# Fitting a minibinder to a Streptomyces TlpA family disulfide reductase

The surface covered by the binder centred on an arginine-bearing helix with an exposed leucine, the loop following it, and a nearby tryptophan. It belonged to a TlpA family protein disulfide reductase from Streptomyces, and the 64-residue minibinder met it mainly with its strands. All structures and outcomes here were computed, and none came from an experiment.

Target sequence: MDDARRPGPLKSFASADRPAMPELAGKRGDGDGRVSLKELRGKVVVVNAWASWCAPCRAEAPGLSRVHEELQAKGRRVVGANANVPVEAARAFEKDAALVYPGLHNPQGRQLLRLPKSVVSTVGHPVTLIVDPEVRIAAARIGAIGEAELKKLVTPLLPV

Starting binder sequence: DIYDDEEIYDRVEFILDGKNITIELMTITFYDPDDPDEEFLVLEVLEVDENGNRPLTYYYLTDN

The two are predicted to dock like this:
Amino acid sequence: MDDARRPGPLKSFASADRPAMPELAGKRGDGDGRVSLKELRGKVVVVNAWASWCAPCRAEAPGLSRVHEELQAKGRRVVGANANVPVEAARAFEKDAALVYPGLHNPQGRQLLRLPKSVVSTVGHPVTLIVDPEVRIAAARIGAIGEAELKKLVTPLLPV
Amino acid sequence: DIYDDEEIYDRVEFILDGKNITIELMTITFYDPDDPDEEFLVLEVLEVDENGNRPLTYYYLTDN
């Protein structure tokens, strides 16, 4: 079956039922630092898992960048999790696609295996996770995500 | 930091639609200083090209 014709499954979890988001961390694509989801506790974080060879990942990137810019003004963010083995391939893609959000290097996508099976049944790309301020998974989209859908998932998690 | 180790038990290689595909039966173990070690038995599906391996999909095999 060809996923390019259909969006993958979306899973959403009511606040009481959200599984814990496992730590996800790696070297930044744009420098010497690192990104760690544990250190982003208190914020709404959109995690987007991608790879340079993933055509749907390329197609969704402009919308993710637009949402990141809107969310960043409100203290939220998008974080990319890159599956390329050489970090230089991740950097090249980030430049070519003009990504505006930080990325962490997760070679081969392996840390995604730690996601609860209630969230994913296989590990592939892209995957978008909406992580709440308590570092729990509020929603997961398997396959490409659109800008409007992403905003709809994030807006209810904004602090009041 | 989190790191992982792998142990590959078997590998099958073939050509599908002009692409070199490898399927690996393996365990991957994660070591996280703040959490217990986690081990997964998986099939790793790779496309192999002149620039290296592209992990396409992992299938969990330790599912009850």
């Amino acid at each position: 079956m060809d996923d390019a014709r259909r969006p993958g499954p979306l899973k959403s979890f009511a606040s009481a039922d959200r599984p814990a988001m496992p730590e996800l961390a790696g070297k930044r694509g744009d420098g010497d630092g690192r990104v760690s989801l544990k250190e982003l506790r208190g914020k709404v974080v959109v995690v987007n898992a991608w790879a340079s060879w993933c055509a749907p990942c390329r197609a969704e990137a402009p919308g993710l960048s637009r949402v990141h810019e809107e969310l960043q003004a409100k203290g939220r963010r998008v974080v990319g999790a890159n599956a390329n083995v050489p970090v230089e391939a991740a950097r090249a893609f980030e430049k070519d696609a003009a990504l505006v959000y930080p990325g962490l290097h997760n070679p081969q996508g392996r840390q995604l295996l730690r996601l609860p099976k209630s969230v994913v049944s296989t590990v592939g790309h892209p995957v978008t996770l909406i992580v709440d301020p308590e570092v729990r998974i509020a929603a997961a989209r398997i396959g490409a995500i659109g800008e409007a859908e992403l905003k709809k998932l994030v807006t209810p998690l904004l602090p009041v | 930091d989190i790191y992982d180790d792998e142990e590959i038990y078997d590998r099958v290689e073939f050509i599908l639609d002009g692409k070199n595909i490898t399927i690996e039966l393996m365990t991957i173990t994660f070591y996280d200083p703040d959490d217990p070690d986690e081990e997964f038995l998986v099939l790793e599906v790779l496309e192999v090209d002149e620039n290296g391996n592209r992990p396409l999909t992992y299938y969990y095999l330790t599912d009850n």

Each variant was made from the best design so far, the incumbent, and compared with it. Replacements always refer to the binder.

## 1. I28→V + R54→K + Y60→R

The prediction for I28→V + R54→K + Y60→R was improved binding over the starting design. V28 still rested against target R110 and L113, and K54 against target W53.

The contacts changed most at binder position 60, on the fourth strand. Tyrosine had lain along the target loop and hydrogen-bonded to the L113 backbone. Arginine gave up some packing but also bonded to the backbone of target L115 and V120. Its guanidinium group suits backbone carbonyls, a plausible but unisolated source of the gain. All three replacements were carried forward.

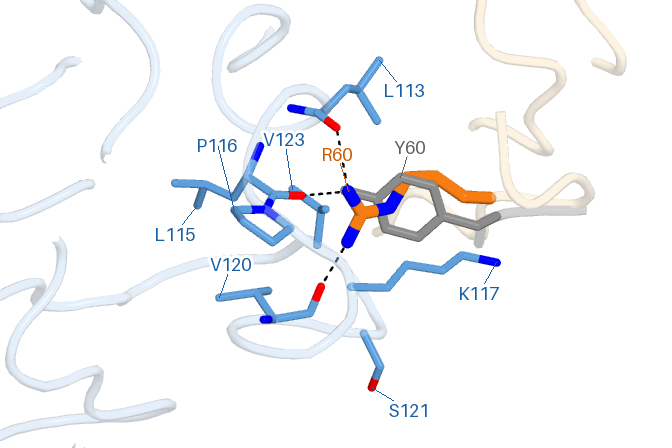
Y60→R near target L113, L115 and V120, with the old side chain gray, the new one orange and target residues blue. Here and below, any dashes link polar atoms that lie close in one sampled model; the text goes by what most predictions agree on, which may be fewer bonds.

## 2. D4→S + F30→L

The D4→S + F30→L form was predicted to outperform the incumbent. On the first strand, S4 exchanged a salt bridge to target R110 for a hydrogen bond. On the second, L30 kept target R110 and R114 but lost Q111 and L113. Binder I2 and D32 gained packing against target Q111 and R114, respectively, so smaller side chains may have let their neighbours settle closer. Both replacements were kept.

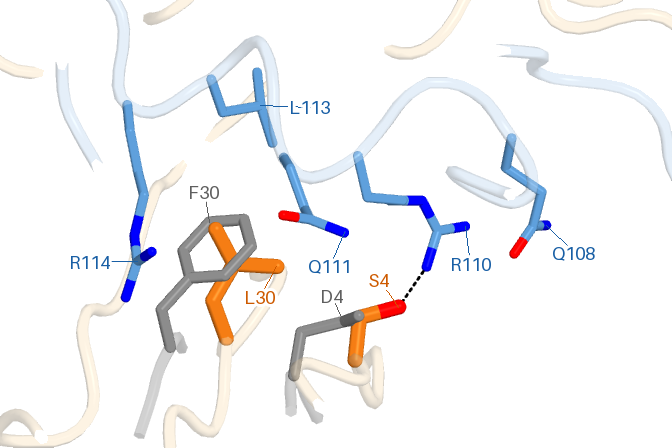
D4→S + F30→L beside target R110, Q111, L113 and R114.

## 3. D32→E + T57→I

With D32→E + T57→I, affinity was expected to fall sharply. Loop residue E32 preserved the salt bridge to target R114, and I57, like threonine, only grazed target T122 and V123. Packing along the binder's fourth strand shifted, with gains and losses, but the contacts did not explain so large a drop.

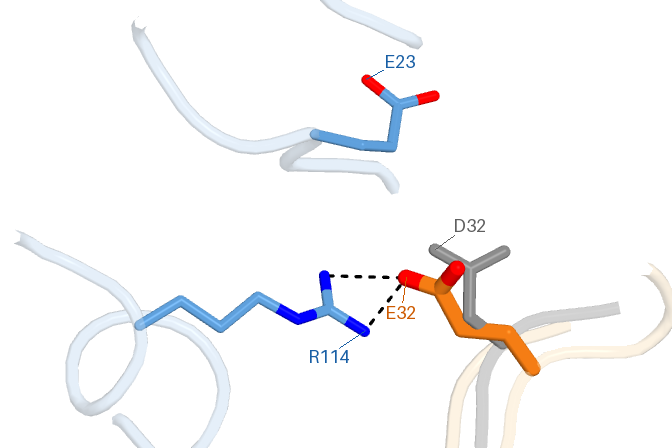
D32→E with target E23 and R114.

## 4. M26→Q + R60→Q

Following M26→Q + R60→Q, the target was predicted to be bound far less well. No reliable arrangement of the complex emerged. M26 had only brushed target R110, whereas R60 had bonded to the target backbone, making the shorter, neutral Q60 the likelier culprit.

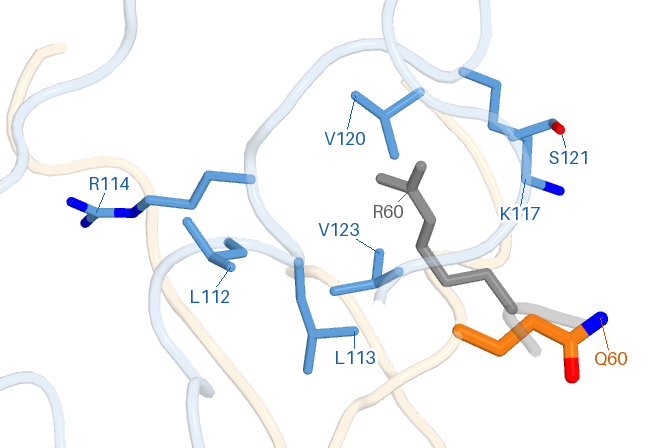
R60→Q, overlaid on the earlier pose, near target L113, K117 and V120.

## 5. S4→W + E38→D

The S4→W + E38→D variant, modelled with the target, seemed a weaker binder. W4 lay against target P107 and R110 but lost serine's hydrogen bond. D38, on the third strand, retained the salt bridge to target R114, while binder P55 left target W53. The added bulk may not have repaid those losses.

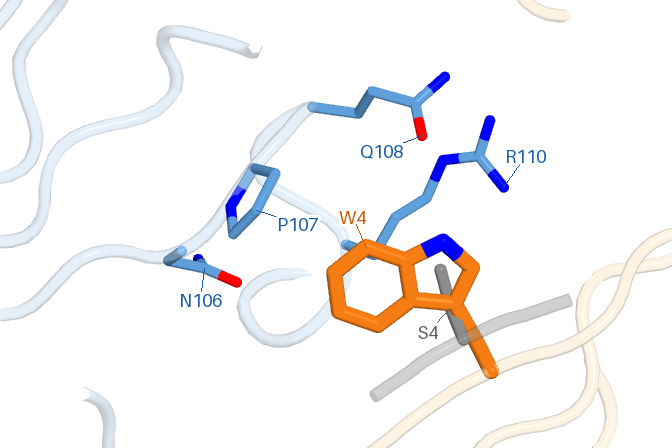
S4→W beside target P107 and R110.

## 6. S4→Q + E6→P

For S4→Q + E6→P, the model indicated greatly impaired binding. Q4 hardly reached target R110, and P6 offered it only packing in place of a salt bridge. Binder D32 also lost its hold on target R114. Besides removing a charge, proline may have distorted the first strand, since it lacks a backbone amide hydrogen.

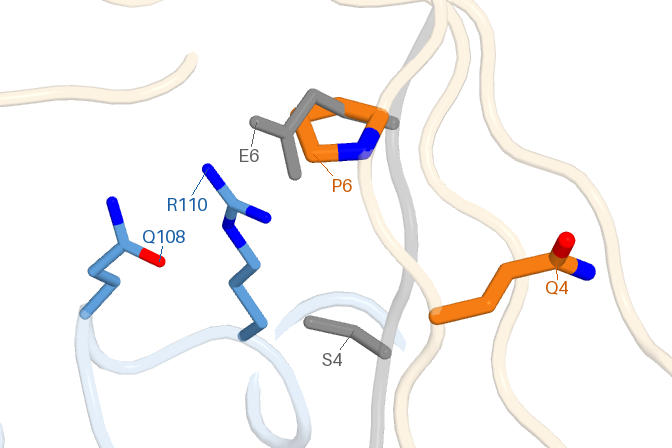
S4→Q + E6→P near target Q108 and R110.

## 7. I15→T + D32→E + F40→Y

The I15→T + D32→E + F40→Y form performed worse than the incumbent in the model. Binder position 15 had no lasting target contact before or after. Y40 covered target L113 and R114 as phenylalanine had. E32 kept its salt bridge to R114 but stopped packing against it, while binder E38 began to. These small shifts identified no single cause.

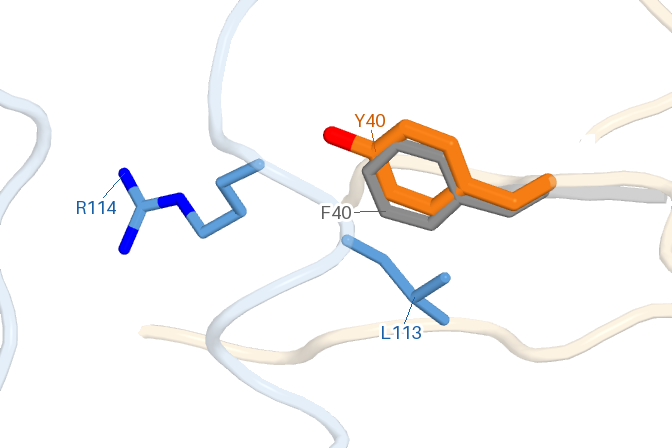
F40→Y beside target L113 and R114.

## 8. I2→H + L30→Y

With I2→H + L30→Y, predicted affinity dropped steeply, and the binder could not be placed with confidence. I2 had touched target Q111, and L30 had lain against target R110 and R114. Larger, more polar rings may have fitted poorly there, consistent with the earlier gain when binder position 30 lost its ring.

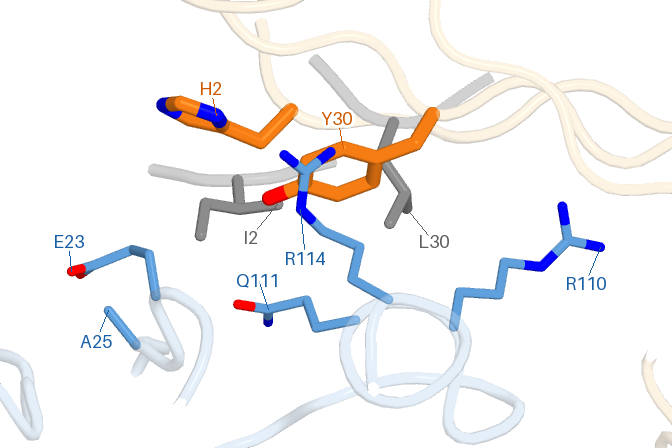
I2→H + L30→Y near target R110, Q111 and R114.

## 9. E38→W + E44→Q

After E38→W + E44→Q, the target was expected to be bound about as well as before. Both third-strand positions surrendered salt bridges: W38 leaned on target R114 instead, and Q44 hydrogen-bonded to target R110. Binder D35 picked up a bridge to R114, perhaps compensating. These two acids thus seemed replaceable, but the incumbent stayed.

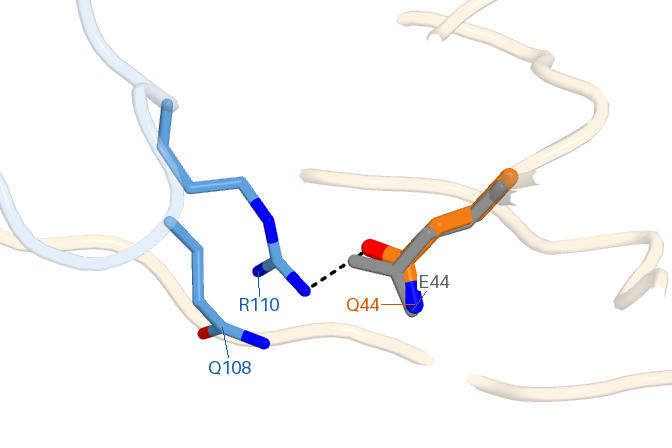
E44→Q beside target Q108 and R110.

## 10. D5→T + P55→A

Modelled in the complex, the D5→T + P55→A variant appeared to bind more strongly. Binder position 5 still only grazed target R110. Proline had rested on target W53 and Q108, whereas alanine scarcely reached W53.

The benefit may have been indirect. Binder N53 gained a hydrogen bond to target R58, binder D35 a salt bridge to target R114, and binder L30 contact with target Q111, although binder V42 left target L113. Removing proline possibly let the fourth strand adjust. Both replacements joined the incumbent.

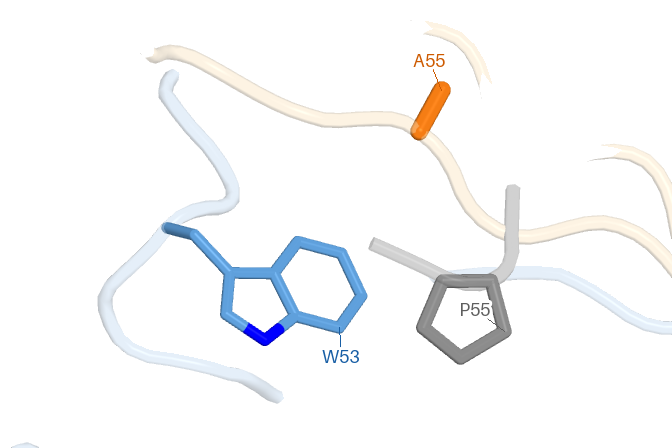
P55→A near target W53, with the old binder overlaid on the new pose.

## 11. Y58→F + R60→I

The computed result for Y58→F + R60→I was severely impaired binding. F58 kept its packing and its backbone pairing with target V123 but, lacking a hydroxyl, lost the hydrogen bonds to target R110 and the Q108 backbone. I60 merely touched target L113, and binder S4 lost its bond to R110. Hydrophobic contact apparently could not substitute for this polar network.

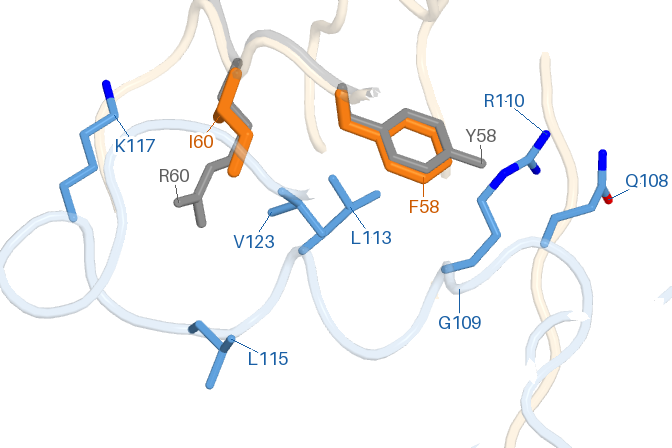
Y58→F + R60→I among target Q108, R110, L113 and V123.

## 12. L30→R + E38→K

The L30→R + E38→K form fared far worse than the incumbent in prediction and yielded no dependable pose. Leucine had covered target R110, Q111 and R114, and glutamate had paired with R114. Placing positive charges opposite those arginines probably caused repulsion.

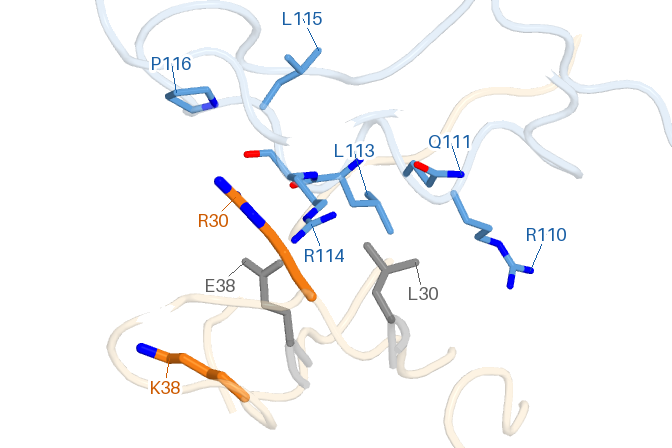
L30→R + E38→K, overlaid on the earlier pose, near target R110, Q111 and R114.

## 13. I2→S + V28→T

Given I2→S + V28→T, affinity was expected to decrease greatly. The binder's placement was too uncertain to read new contacts. I2 had sat against target Q111, and V28 against target R110 and L113. Threonine is about valine's size, so added polarity there, or the loss of isoleucine's bulk, may have been responsible.

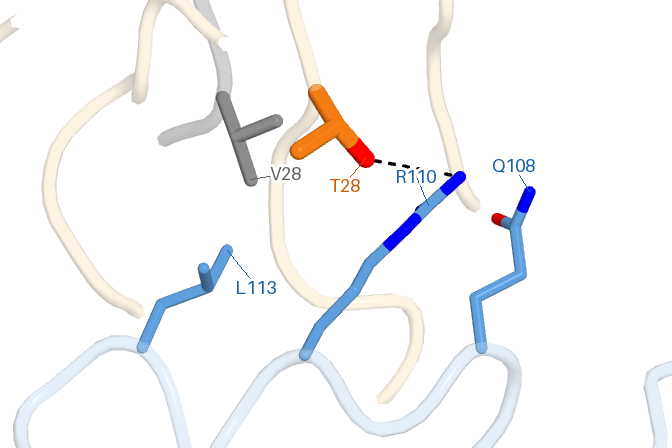
V28→T near target R110 and L113.

## 14. D1→Y + K54→Y + A55→Y

Following D1→Y + K54→Y + A55→Y, the target was predicted to be held less well. Y1 lost the salt bridge to target R34. Y54 still touched target W53 but no longer paired with its backbone, and Y55 found no stable partner. Binder N53 also released target R58. The rings seemingly cost polar contacts while adding little packing.

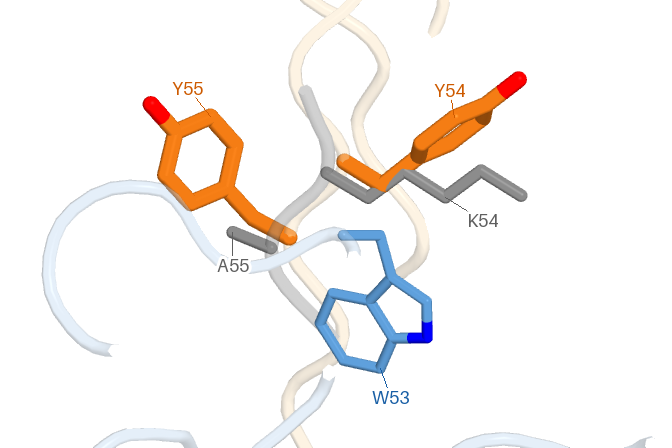
K54→Y + A55→Y beside target W53.

## 15. D32→E + N53→P

The modelled D32→E + N53→P variant seemed a much weaker binder, with no trustworthy pose. D32 had paired with target R114, and binder N53 with target R58. Proline could not supply asparagine's side-chain hydrogen bond and might have bent the strand, though E32 could also have contributed.

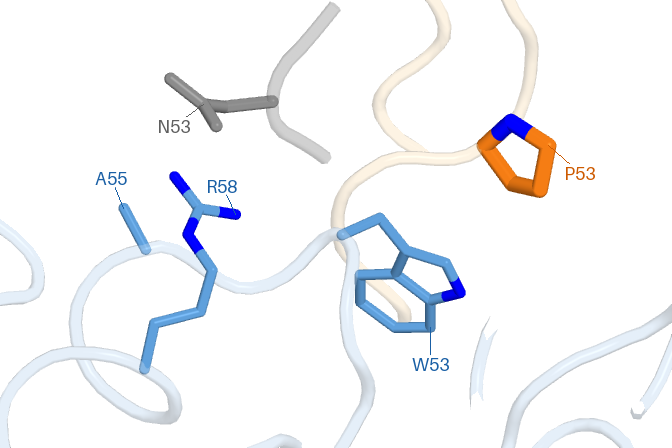
N53→P, overlaid on the earlier pose, near target W53 and R58.

## 16. Y59→N + R60→V

For Y59→N + R60→V, the prediction was much poorer binding. Tyrosine had rested on target T122, whereas N59 only skimmed T122 and Q108. V60 kept none of arginine's contacts. Together, the replacements probably loosened the fourth strand's hold on the target loop.

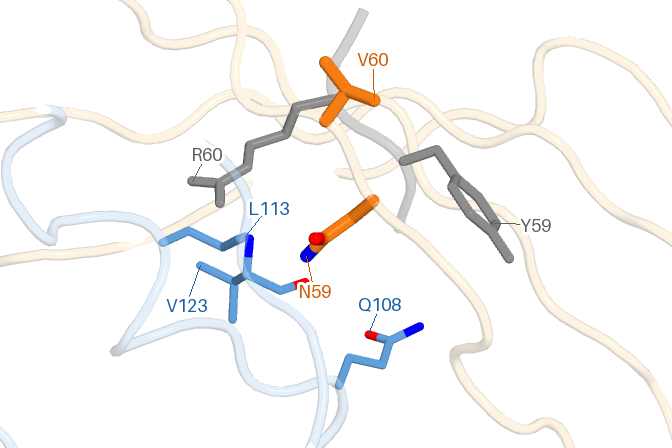
Y59→N + R60→V near target Q108, L113 and V123, with the old binder overlaid on the new pose.

## 17. D1→Q + N64→T

The D1→Q + N64→T form was computed to perform on a par with the incumbent. Q1 gave up the salt bridge to target R34 and just brushed target K27, while T64 lost a marginal contact with target K117. The binder's termini apparently mattered little, and neither replacement was kept.

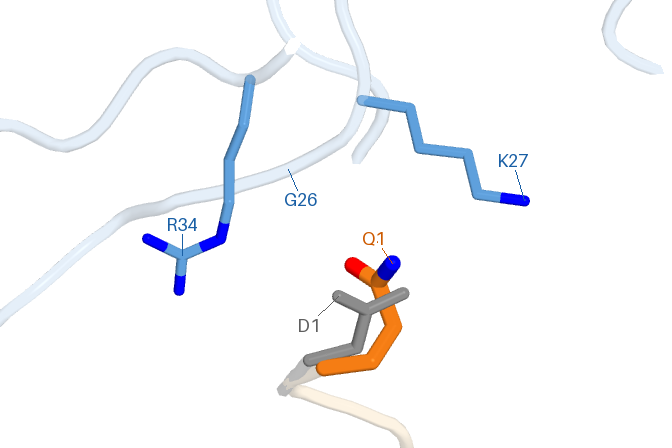
D1→Q near target K27 and R34.

## 18. V28→D + D32→E

With V28→D + D32→E, predicted affinity fell far below the incumbent's. D28 gained a salt bridge to target R110 but put a charge against hydrophobic target L113, where shedding water was probably costly. E32 kept its bridge to target R114 without the packing, and binder D35 lost its own bridge. Every variant containing D32→E did worse, although it was never tested alone.

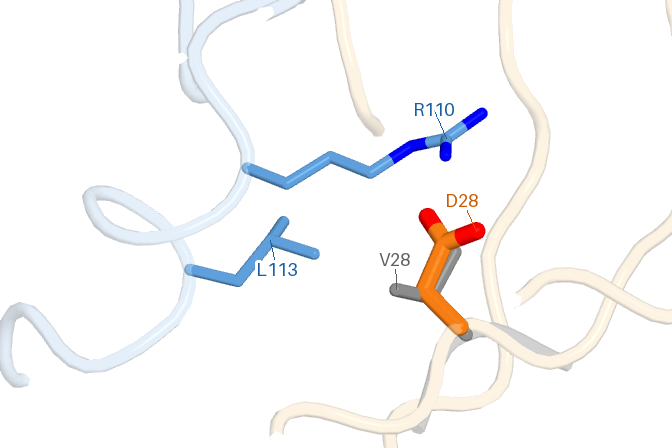
V28→D beside target R110 and L113.

## The final design and what the target wants

Variant 10 was the overall best, predicted to bind far better than the start through a confidently modelled interface. It carried D4→S + D5→T + I28→V + F30→L + R54→K + P55→A + Y60→R.

Final binder sequence: DIYSTEEIYDRVEFILDGKNITIELMTVTLYDPDDPDEEFLVLEVLEVDENGNKALTYYRLTDN

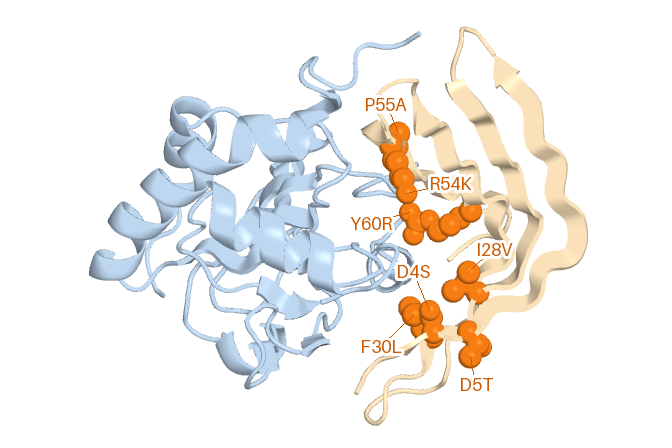
The final complex, with the target pale blue, the binder pale orange and side chains differing from the start as orange spheres.

Replacements always came in groups, so preferences at single positions remained inferences. Over target R110, L113 and R114, the predictions favored a hydrophobic patch of binder V28, L30 and F40 with a polar, mostly acidic rim. Binder S4, E6 and E44 faced R110, and binder D32, D35 and E38 faced R114, although E38 and E44 tolerated a pair of neutral replacements that kept contact.

Along the binder's fourth strand, the predictions favored hydrogen bonding: N53 to target R58, the K54 backbone to target W53, Y58 to target Q108, R110 and V123, and R60 to the backbone of target L113, L115 and V120. They disfavored polar side chains at binder position 28, positive charges facing the helix's arginines, a longer acid at 32, proline at 6 or 53, and shorter, neutral substitutes for R60.